# Interface substitutions in an antibody Fv against a proteinase inhibitor from Acorus calamus

The target is a proteinase inhibitor from Acorus calamus: MVDCGGKLEWPELVGVKVDVATLIIERENPHVKAAWIPCGRFRFPECCCNRVYLEFSADSTVCKIPRVG

The starting Fv has a heavy chain (HC) and a light chain (LC), each numbered sequentially: VH: QVQLVQSGAEVKKPGSSVKVSCKASGYTSSNYYIHWVRQAPGQGLEWMGVIIFHVGEPDYNQRFKGRVTITADESTSTAYMELSSLRSEDTAVYYCAREDVLLTKMAYWGQGTLVTVSS VL: DIVMTQTPLSLSVTPGQPASISCRSSRSLLNSNGVTYLHWYLQKPGQSPQLLIYKVSNRDIGVPDRFSGSGSGTDFTLKISRVEAEDVGVYYCSQITEFPVTFGQGTKLEIK

Folding the sequences together gives this model.
């Protein structure tokens, strides 16, 4: 896979509130936008270097390692 | 506080296309989804597709077989739904609805846009 | 696709009396995150749908407490403890656990 540039994953954000995680991700890689999705729900097709899914639990915390794509 | 205002009613011929707009106003977070749902006269609600607004990533109900295109323009806070190859059974009121992603609820609906397809 | 089936499809109620609408899904609506994404809408005559209940039992802002939702898995119920004239319209259940989003057929509530 061709590198998407910049930081590509955030294992340290598991358990962090999704709004806080968004600010961190977009600050640390200004080329991506975080997209929120409930944990375990259908993901939109992977396509792009400009998107990071933040999957969140019922308490609004990140449930899986955020990754670009 | 959040309002969704849709474009006006349209009358179309079979085989043509229609593009309905849905403009959001009021304070909103950046992470929300816009759904498109239609209702034929006297019938129930039918989901057409959704877009992750600020990312611009859509997903579609396969029943429309590639006839629907959903887009978003973040600079104008407007989502669009275009339906092509119109048939008489596409006559319906078309609604946009905003999903609050954290609550996973469609609390805000546009006023609806009547599209009439007739020869 | 998850099929949503409502019963009854039509309901005629004397004002002040209770009403109950059932919604059944062809598969469980419980997501792996423990949340059940089952919602209820009211479409009053000539209006857009309005959200009443989200995630089975949570009333949306401004919805009177005479509306309540319950259920789990595949079986869900909307109850109106005392029907009022303003409750006339078509009630829809809906699931958003998975795409495509699907709706029940609707239940038309009338005052007799």
């Amino acid at each position: 896979m061709v590198d998407c540039g910049g930081k590509l994953e955030w294992p340290e954000l598991v358990g962090v509130k999704v709004d806080v995680a968004t600010l961190i991700i977009e600050r640390e890689n200004p080329h991506v936008k975080a997209a929120w999705i409930p944990c375990g729900r259908f993901r939109f097709p992977e396509c792009c270097c400009n998107r990071v899914y933040l999957e969140f639990s019922a308490d609004s915390t990140v449930c899986k390692i955020p990754r670009v794509g | 506080q959040v309002q969704l205002v849709q474009s006006g009613a349209e009358v179309k011929k079979p085989g043509s296309s229609v593009k309905v707009s849905c403009k959001a106003s009021g304070y909103t977070s950046s992470n929300y989804y816009i759904h498109w749902v239609r209702q034929a006269p006297g019938q129930g609600l039918e989901w057409m597709g959704v877009i992750i607004f600020h990312v611009g990533e859509p997903d579609y109900n396969q029943r429309f077989k590639g006839r629907v295109t959903i887009t978003a323009d973040e600079s104008t806070s407007t989502a669009y739904m275009e339906l092509s190859s119109l048939r008489s059974e596409d006559t319906a009121v078309y609604y946009c609805a905003r999903e609050d992603v954290l609550l996973t609820k469609m609390a805000y609906w546009g006023q609806g846009t009547l599209v009439t397809v007739s020869s | 696709d998850i099929v949503m089936t409502q019963t009854p499809l039509s309901l005629s109620v004397t004002p002040g009396q209770p009403a109950s609408i059932s919604c059944r899904s062809s598969r469980s609506l419980l997501n792996s995150n423990g949340v059940t994404y089952l919602h209820w809408y009211l479409q009053k005559p000539g209006q857009s749908p309005q959200l009443l209940i989200y995630k089975v039992s949570n009333r949306d802002i401004g919805v009177p407490d005479r509306f309540s939702g319950s259920g789990s898995g595949t079986d869900f119920t909307l109850k109106i403890s005392r029907v009022e004239a303003e409750d006339v319209g078509v009630y829809y259940c809906s699931q958003i656990t998975e795409f495509p989003v699907t709706f029940g057929q609707g239940t038309k509530l009338e005052i007799k």

All structures and effects on binding described here are computed, not measured.

## The CDR-H2 and CDR3 loops

The first variant, HC p.Ile52Met + HC p.Asp59Tyr + HC p.Glu99Arg + LC p.Ile96Phe, gives a large predicted loss against the starting design, which serves as the baseline until a variant improves on it. Originally, HC Ile52 and Asp59 rest against target Phe44, while HC Glu99 and LC Ile96 hold target Arg41 through a salt bridge and a backbone hydrogen bond, respectively. The variant cannot be placed reliably on the target. Repulsion between the new arginine and target Arg41 is plausible, as is crowding by the new aromatic rings.

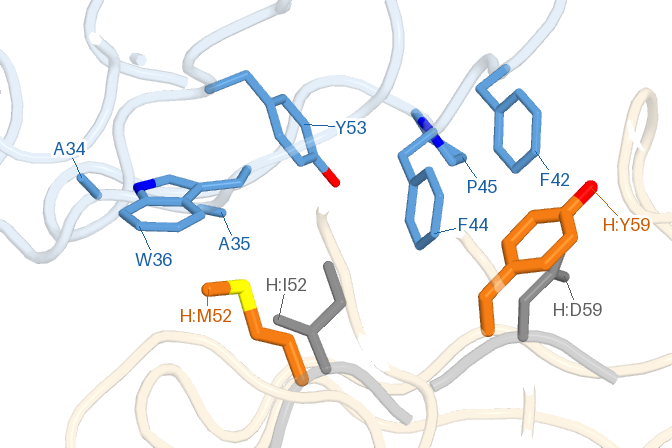
HC p.Ile52Met + HC p.Asp59Tyr near target Ala35 and Phe44, with old side chains in gray, new ones in orange and target residues in blue. Throughout, dashed lines are the polar contacts of just the one model drawn; the text follows the consensus of the predictions, so the two can differ.

HC p.Ile52Leu + HC p.Val101Thr underperforms the baseline in silico. HC Leu52 keeps the contacts with target Ala35 and Phe44. In CDR-H3, valine lies against target Trp36 and Phe56, whereas threonine retains only Trp36. A hydroxyl may suit this aromatic surface less well than a methyl group, although the leucine could also contribute.

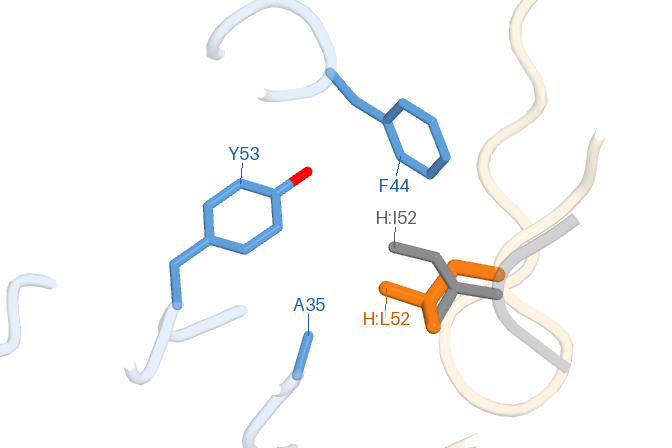
HC p.Ile52Leu beside target Ala35, Phe44 and Tyr53.

With HC p.His54Asn + HC p.Val55Ile + HC p.Leu103Thr + LC p.Phe99Tyr, predicted affinity is essentially unchanged. HC Asn54 preserves the hydrogen bonds to target Lys33 and Ala34, and the larger HC Ile55 reaches target Ala35 and Tyr53 as well as Arg51. LC Tyr99, however, gives up the packing against target Arg41 and Phe44, so the changes may offset one another. HC position 103 makes no lasting contact in either form.

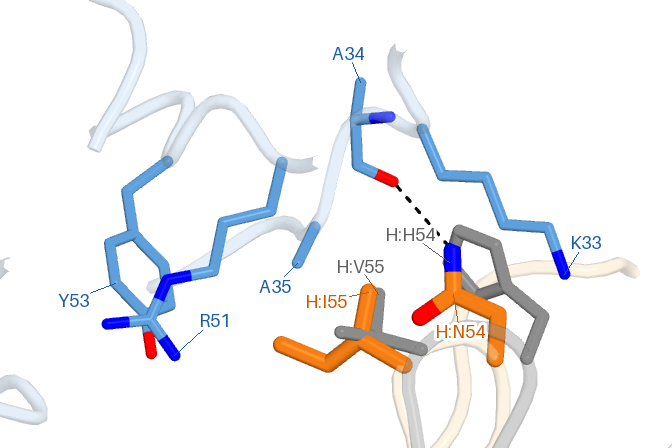
HC p.His54Asn + HC p.Val55Ile with target Lys33, Ala34, Arg51 and Tyr53.

HC p.Tyr33Asp + HC p.Leu102Arg is expected neither to help nor to hurt. HC position 33 exchanges a hydrogen bond to the backbone of target Trp36 for a salt bridge with Arg43. HC Arg102 still lies against target Trp36 and Phe56, and adds a salt bridge with Asp19 and a hydrogen bond to Ser60. The new pairs may only repay the cost of drawing charged groups out of water.

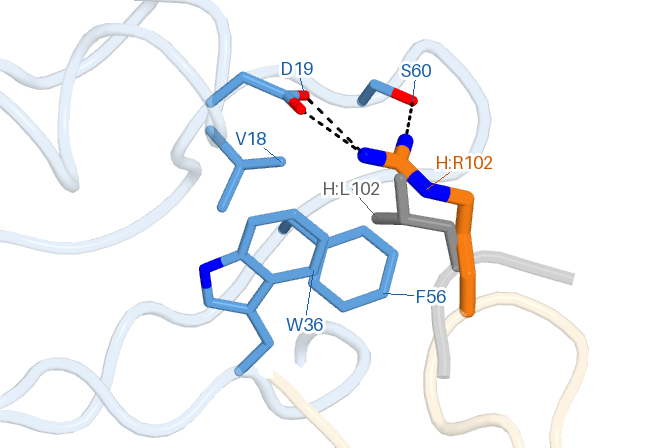
HC p.Leu102Arg among target Asp19, Trp36, Phe56 and Ser60.

## CDR-H2 and the target strands

HC p.Glu57Asp + HC p.Pro58Thr yields a predicted gain and becomes the baseline. HC Asp57 retains the salt bridge with target Arg51, and now also hydrogen-bonds to Tyr53 and lies against Phe44. HC Tyr33 gains contact with target Phe44 too, while HC position 58 only grazes it before and after. The shorter acid appears to fit this site better, but removing the proline may also let the loop settle differently.

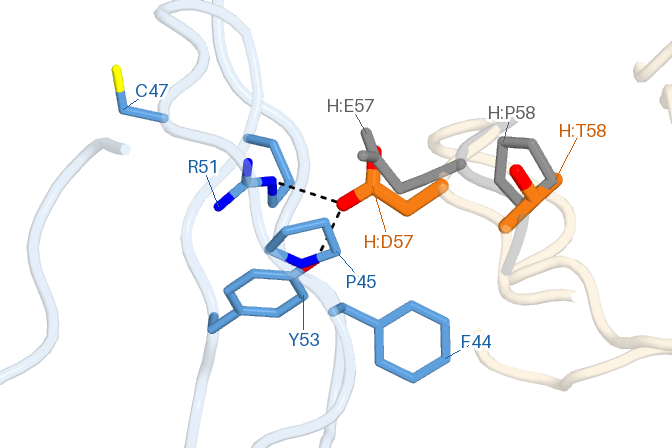
HC p.Glu57Asp + HC p.Pro58Thr near target Phe44, Arg51 and Tyr53.

For HC p.His54Lys + LC p.Thr97Leu, predicted affinity is higher, and both substitutions are carried forward. HC His54 hydrogen-bonds through its backbone to target Lys33. The lysine instead runs along target Lys33 and Ala34, bonds to the Ala34 backbone and forms a salt bridge with Glu26 on the target helix. Its reach and positive charge offer the likeliest explanation, since LC position 97 remains at the margin of target Arg41, though neither substitution is tested alone.

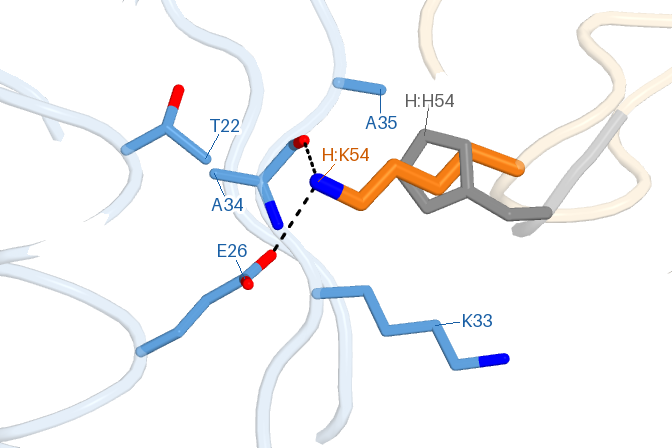
HC p.His54Lys with target Glu26, Lys33 and Ala34.

HC p.Ile52Leu + HC p.Lys54Ser is expected to hurt considerably. Serine is too short to reach target Glu26 and only skims the strand from Lys33 to Ala35. HC Leu52 keeps target Phe44 but loses Phe42 and Tyr53, both of which isoleucine contacts in the baseline. CDR-H2 thus gives up polar and nonpolar contacts together.

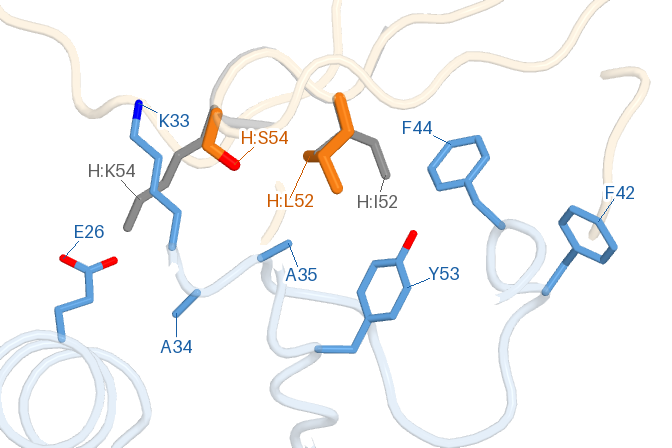
HC p.Ile52Leu + HC p.Lys54Ser with target Glu26, Lys33, Phe42 and Phe44.

HC p.Ile34Met + HC p.Val55Thr performs on a par with the baseline in silico and is not retained. HC position 34 has no stable contact with the target as either residue. HC Val55 touches target Ala35, Arg51 and Tyr53, whereas threonine concentrates on Tyr53 and hydrogen-bonds to it. A small polar side chain therefore seems tolerable here.

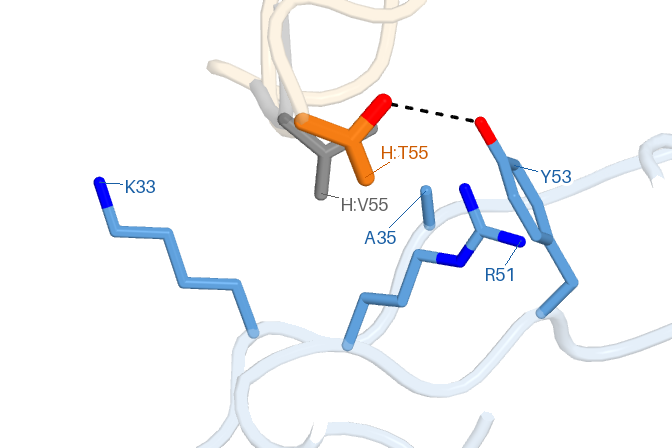
HC p.Val55Thr beside target Ala35, Arg51 and Tyr53.

## The surfaces around target Trp36 and Phe42

A predicted loss follows HC p.Leu102His + LC p.Phe99Asp. HC position 102 leaves target Trp36 and Phe56 for a hydrogen bond with Ser60, and LC position 99 leaves target Phe42 for a salt bridge with Arg43. Both trade packing against aromatic rings for a polar contact, apparently a poor exchange. The earlier HC Arg102, part of a neutral variant, reaches target Ser60 without abandoning the rings.

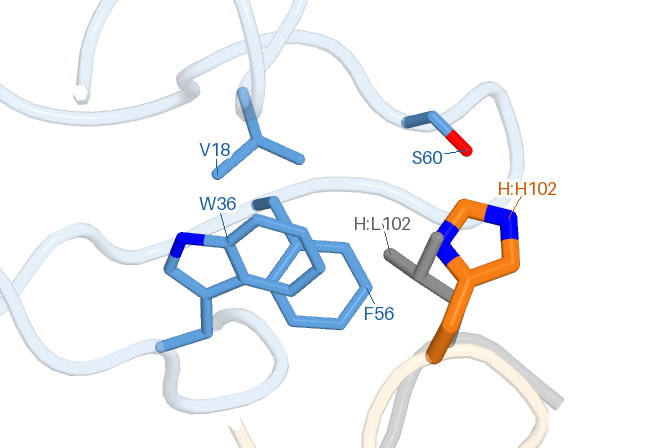
HC p.Leu102His near target Trp36, Phe56 and Ser60.

HC p.Asn31Ser + HC p.Asp57Ile + LC p.Val35Ala + LC p.Phe99Leu underperforms by a wide margin in silico. HC Ile57 lies against target Phe44, Arg51 and Tyr53 but cannot supply the aspartate's salt bridge or hydrogen bond. HC Ser31 loses the bond to the backbone of target Trp36. The LC changes look milder: Ala35 drops a marginal contact, and Leu99 touches target Phe44 as well as Phe42. Extra packing seems unable to replace the lost polar bonds.

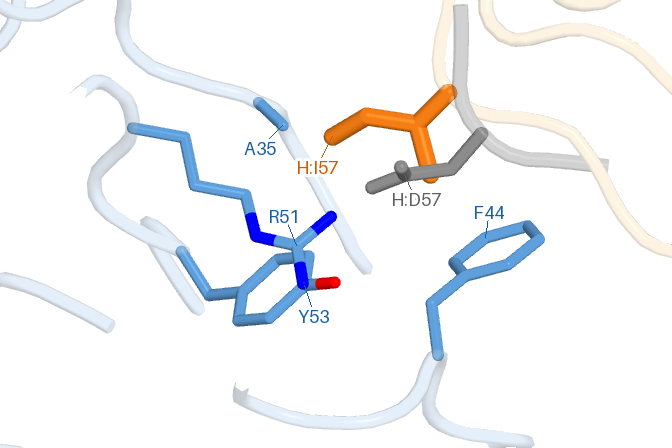
HC p.Asp57Ile with target Phe44, Arg51 and Tyr53.

## Contacts from target Glu26 to Arg41

With HC p.Lys54Asn + LC p.Asn31His, predicted affinity is lower. HC Asn54 hydrogen-bonds to target Lys33 and Ala34 but has no charge to pair with Glu26. In CDR-L1, histidine shifts a hydrogen bond from the backbone of target Cys39 to that of Gly40. The missing salt bridge is a likely cause, alongside lost CDR-H2 packing on target Phe42 and Tyr53.

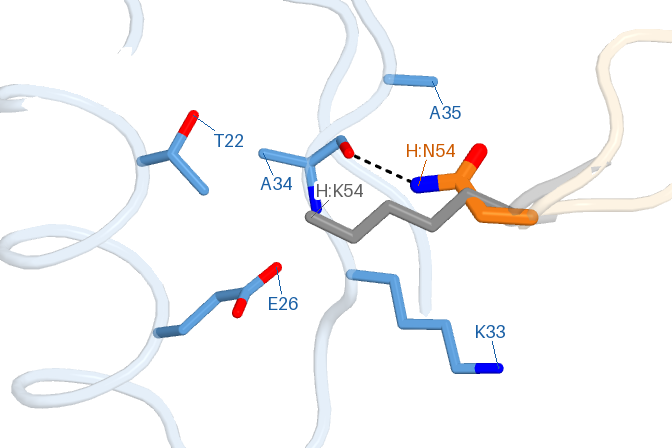
HC p.Lys54Asn near target Glu26, Lys33 and Ala34.

HC p.Asn31Ile + HC p.Lys54His + HC p.Glu99Gln + LC p.Leu97Glu produces a large predicted loss. Two salt bridges disappear, from HC position 54 to target Glu26 and from HC position 99 to target Arg41. HC Ile31 still touches target Trp36, but its side chain cannot hydrogen-bond. A new bond from the backbone of LC Glu97 to target Arg41 evidently does not compensate.

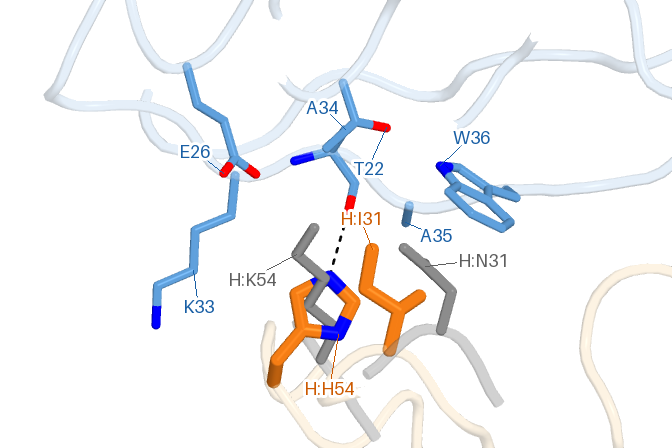
HC p.Asn31Ile + HC p.Lys54His with target Glu26, Lys33, Ala34 and Trp36.

For HC p.Lys54His + LC p.Asn31His, predicted affinity is much lower. HC His54 bonds to target Lys33 and Ala34 without engaging Glu26, and LC His31 rests on target Gly40 with no hydrogen bond. This variant differs from the earlier one carrying LC His31 only at HC position 54, so histidine fares worse than asparagine in this setting, perhaps because its ring shifts the fit of both chains.

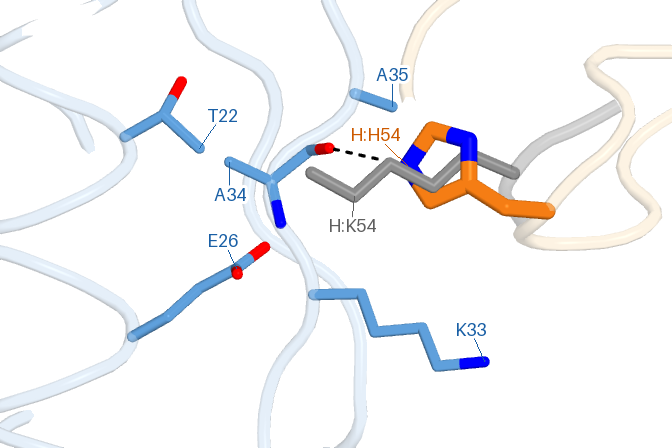
HC p.Lys54His beside target Glu26, Lys33 and Ala34.

HC p.Val55Phe + LC p.Leu97Gln is expected to hurt substantially. The phenylalanine adds target Lys33 and Ala34 to the valine's contacts, while LC position 97 stays peripheral. Elsewhere, the salt bridge from framework HC Glu74 to target Lys33 breaks, as does the bond from LC Asn31 to target Cys39. The bulky ring may win its contacts by displacing more useful ones.

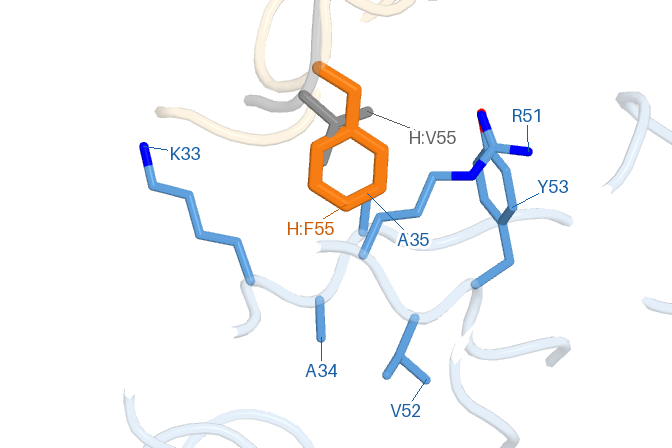
HC p.Val55Phe among target Lys33, Ala34, Ala35, Arg51 and Tyr53.

HC p.Lys54Ala + LC p.Phe99Tyr underperforms in silico. Alanine removes the salt bridge with target Glu26 and the hydrogen bond to Ala34, leaving only faint contact with the strand. LC Tyr99 lies against target Phe42 as phenylalanine does, which points to the shortened HC side chain as the more probable cause.

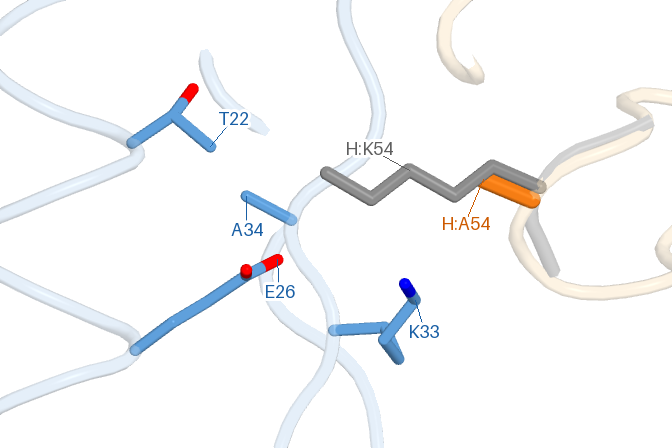
HC p.Lys54Ala with target Glu26, Lys33 and Ala34.

HC p.Asn31Gly + HC p.Glu99Ser brings a large predicted loss. The substitutions remove the side chains that bond to the backbone of target Trp36 and pair with target Arg41. No dependable model of the complex emerges, so the new contacts are unknown. Loss of these polar anchors is a reasonable inference, and glycine may also loosen CDR-H1.

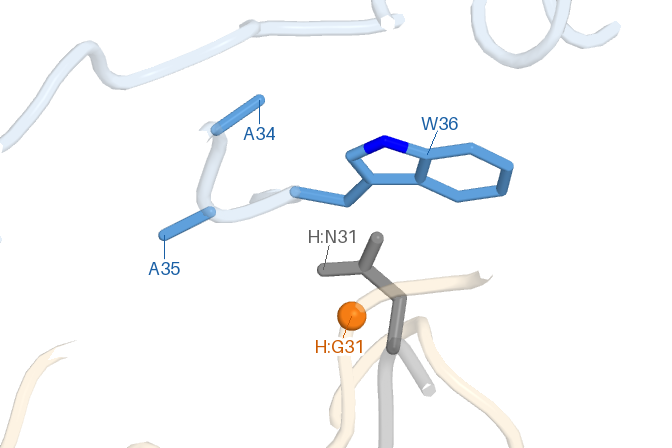
HC p.Asn31Gly near target Ala34, Ala35 and Trp36.

## HC position 55 and the surrounding loops

With HC p.Lys54Asp + HC p.Val55Glu, predicted affinity is far lower. HC Asp54 keeps none of the lysine's contacts, and its charge probably repels target Glu26. HC Glu55 retains contact with target Ala35 and Arg51 but loses Tyr53, and forms no salt bridge with the arginine. Both acids appear to lack a charged partner.

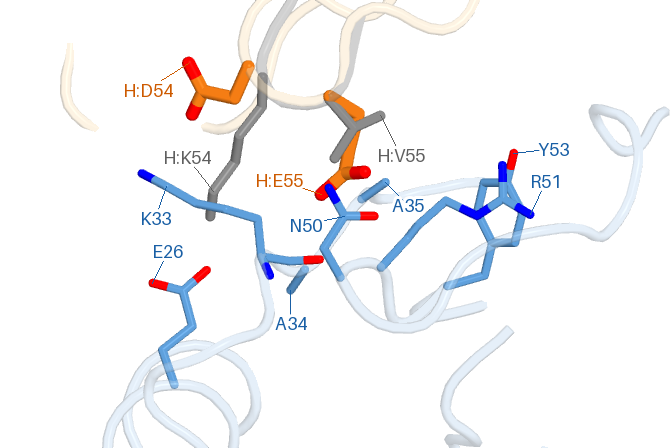
HC p.Lys54Asp + HC p.Val55Glu with target Glu26, Ala35, Arg51 and Tyr53.

HC p.Val55Thr + HC p.Asp59Val + HC p.Thr104Ser + LC p.Phe99Ala outperforms the baseline in silico and is adopted. HC Ser104 hydrogen-bonds to target Arg41, which threonine only brushes. HC Val59 puts a nonpolar group in place of a charge against target Phe44. LC Ala99 still touches target Phe42, and HC Val50 now meets both rings, possibly using the freed space. HC Thr55 keeps only target Arg51 and also appears in an earlier neutral variant, so the other substitutions are likelier contributors, although none is isolated.

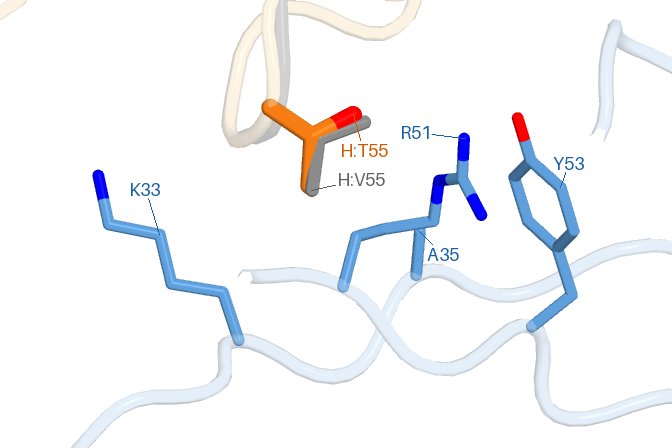
HC p.Val55Thr near target Lys33, Ala35, Arg51 and Tyr53.

## The interface as a whole

The best design combines HC p.His54Lys + HC p.Val55Thr + HC p.Glu57Asp + HC p.Pro58Thr + HC p.Asp59Val + HC p.Thr104Ser + LC p.Thr97Leu + LC p.Phe99Ala. Its predicted affinity is far higher than that of the starting Fv, and its interface is modelled with confidence.

Its sequence is: VH: QVQLVQSGAEVKKPGSSVKVSCKASGYTSSNYYIHWVRQAPGQGLEWMGVIIFKTGDTVYNQRFKGRVTITADESTSTAYMELSSLRSEDTAVYYCAREDVLLSKMAYWGQGTLVTVSS VL: DIVMTQTPLSLSVTPGQPASISCRSSRSLLNSNGVTYLHWYLQKPGQSPQLLIYKVSNRDIGVPDRFSGSGSGTDFTLKISRVEAEDVGVYYCSQILEAPVTFGQGTKLEIK

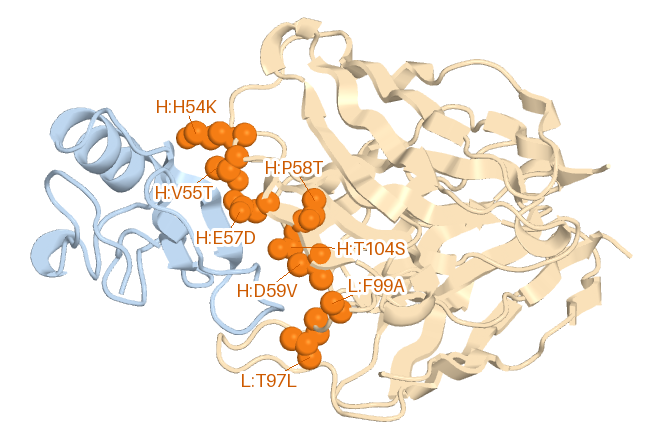
The final complex, with the target in pale blue, the binder in pale orange and side chains that differ from the start as orange spheres.

The predictions favor a binder with three well-placed charges: a lysine at HC 54 reaching target Glu26, an aspartate at HC 57 engaging target Arg51 and Tyr53, and a glutamate at HC 99 paired with target Arg41. Hydrogen bonds support them, from HC Ser104 and the LC Ile96 backbone to target Arg41, and from Asn31 of HC and LC to the target backbone at Trp36 and Cys39, respectively.

Against the target's aromatic residues, the models favor aliphatic side chains. HC Val50, Ile52 and Val59, with LC Ala99, cover target Phe42 and Phe44, while HC Val101 and Leu102 cover target Trp36 and Phe56. HC 55 suits a compact, branched residue such as threonine or valine.

Because the substitutions come in groups, these preferences are inferences. On that basis, the predictions argue against removing or reversing the three charges, placing a bulky ring or an acid at HC 55, and giving up packing on the target's aromatic rings in exchange for new polar contacts.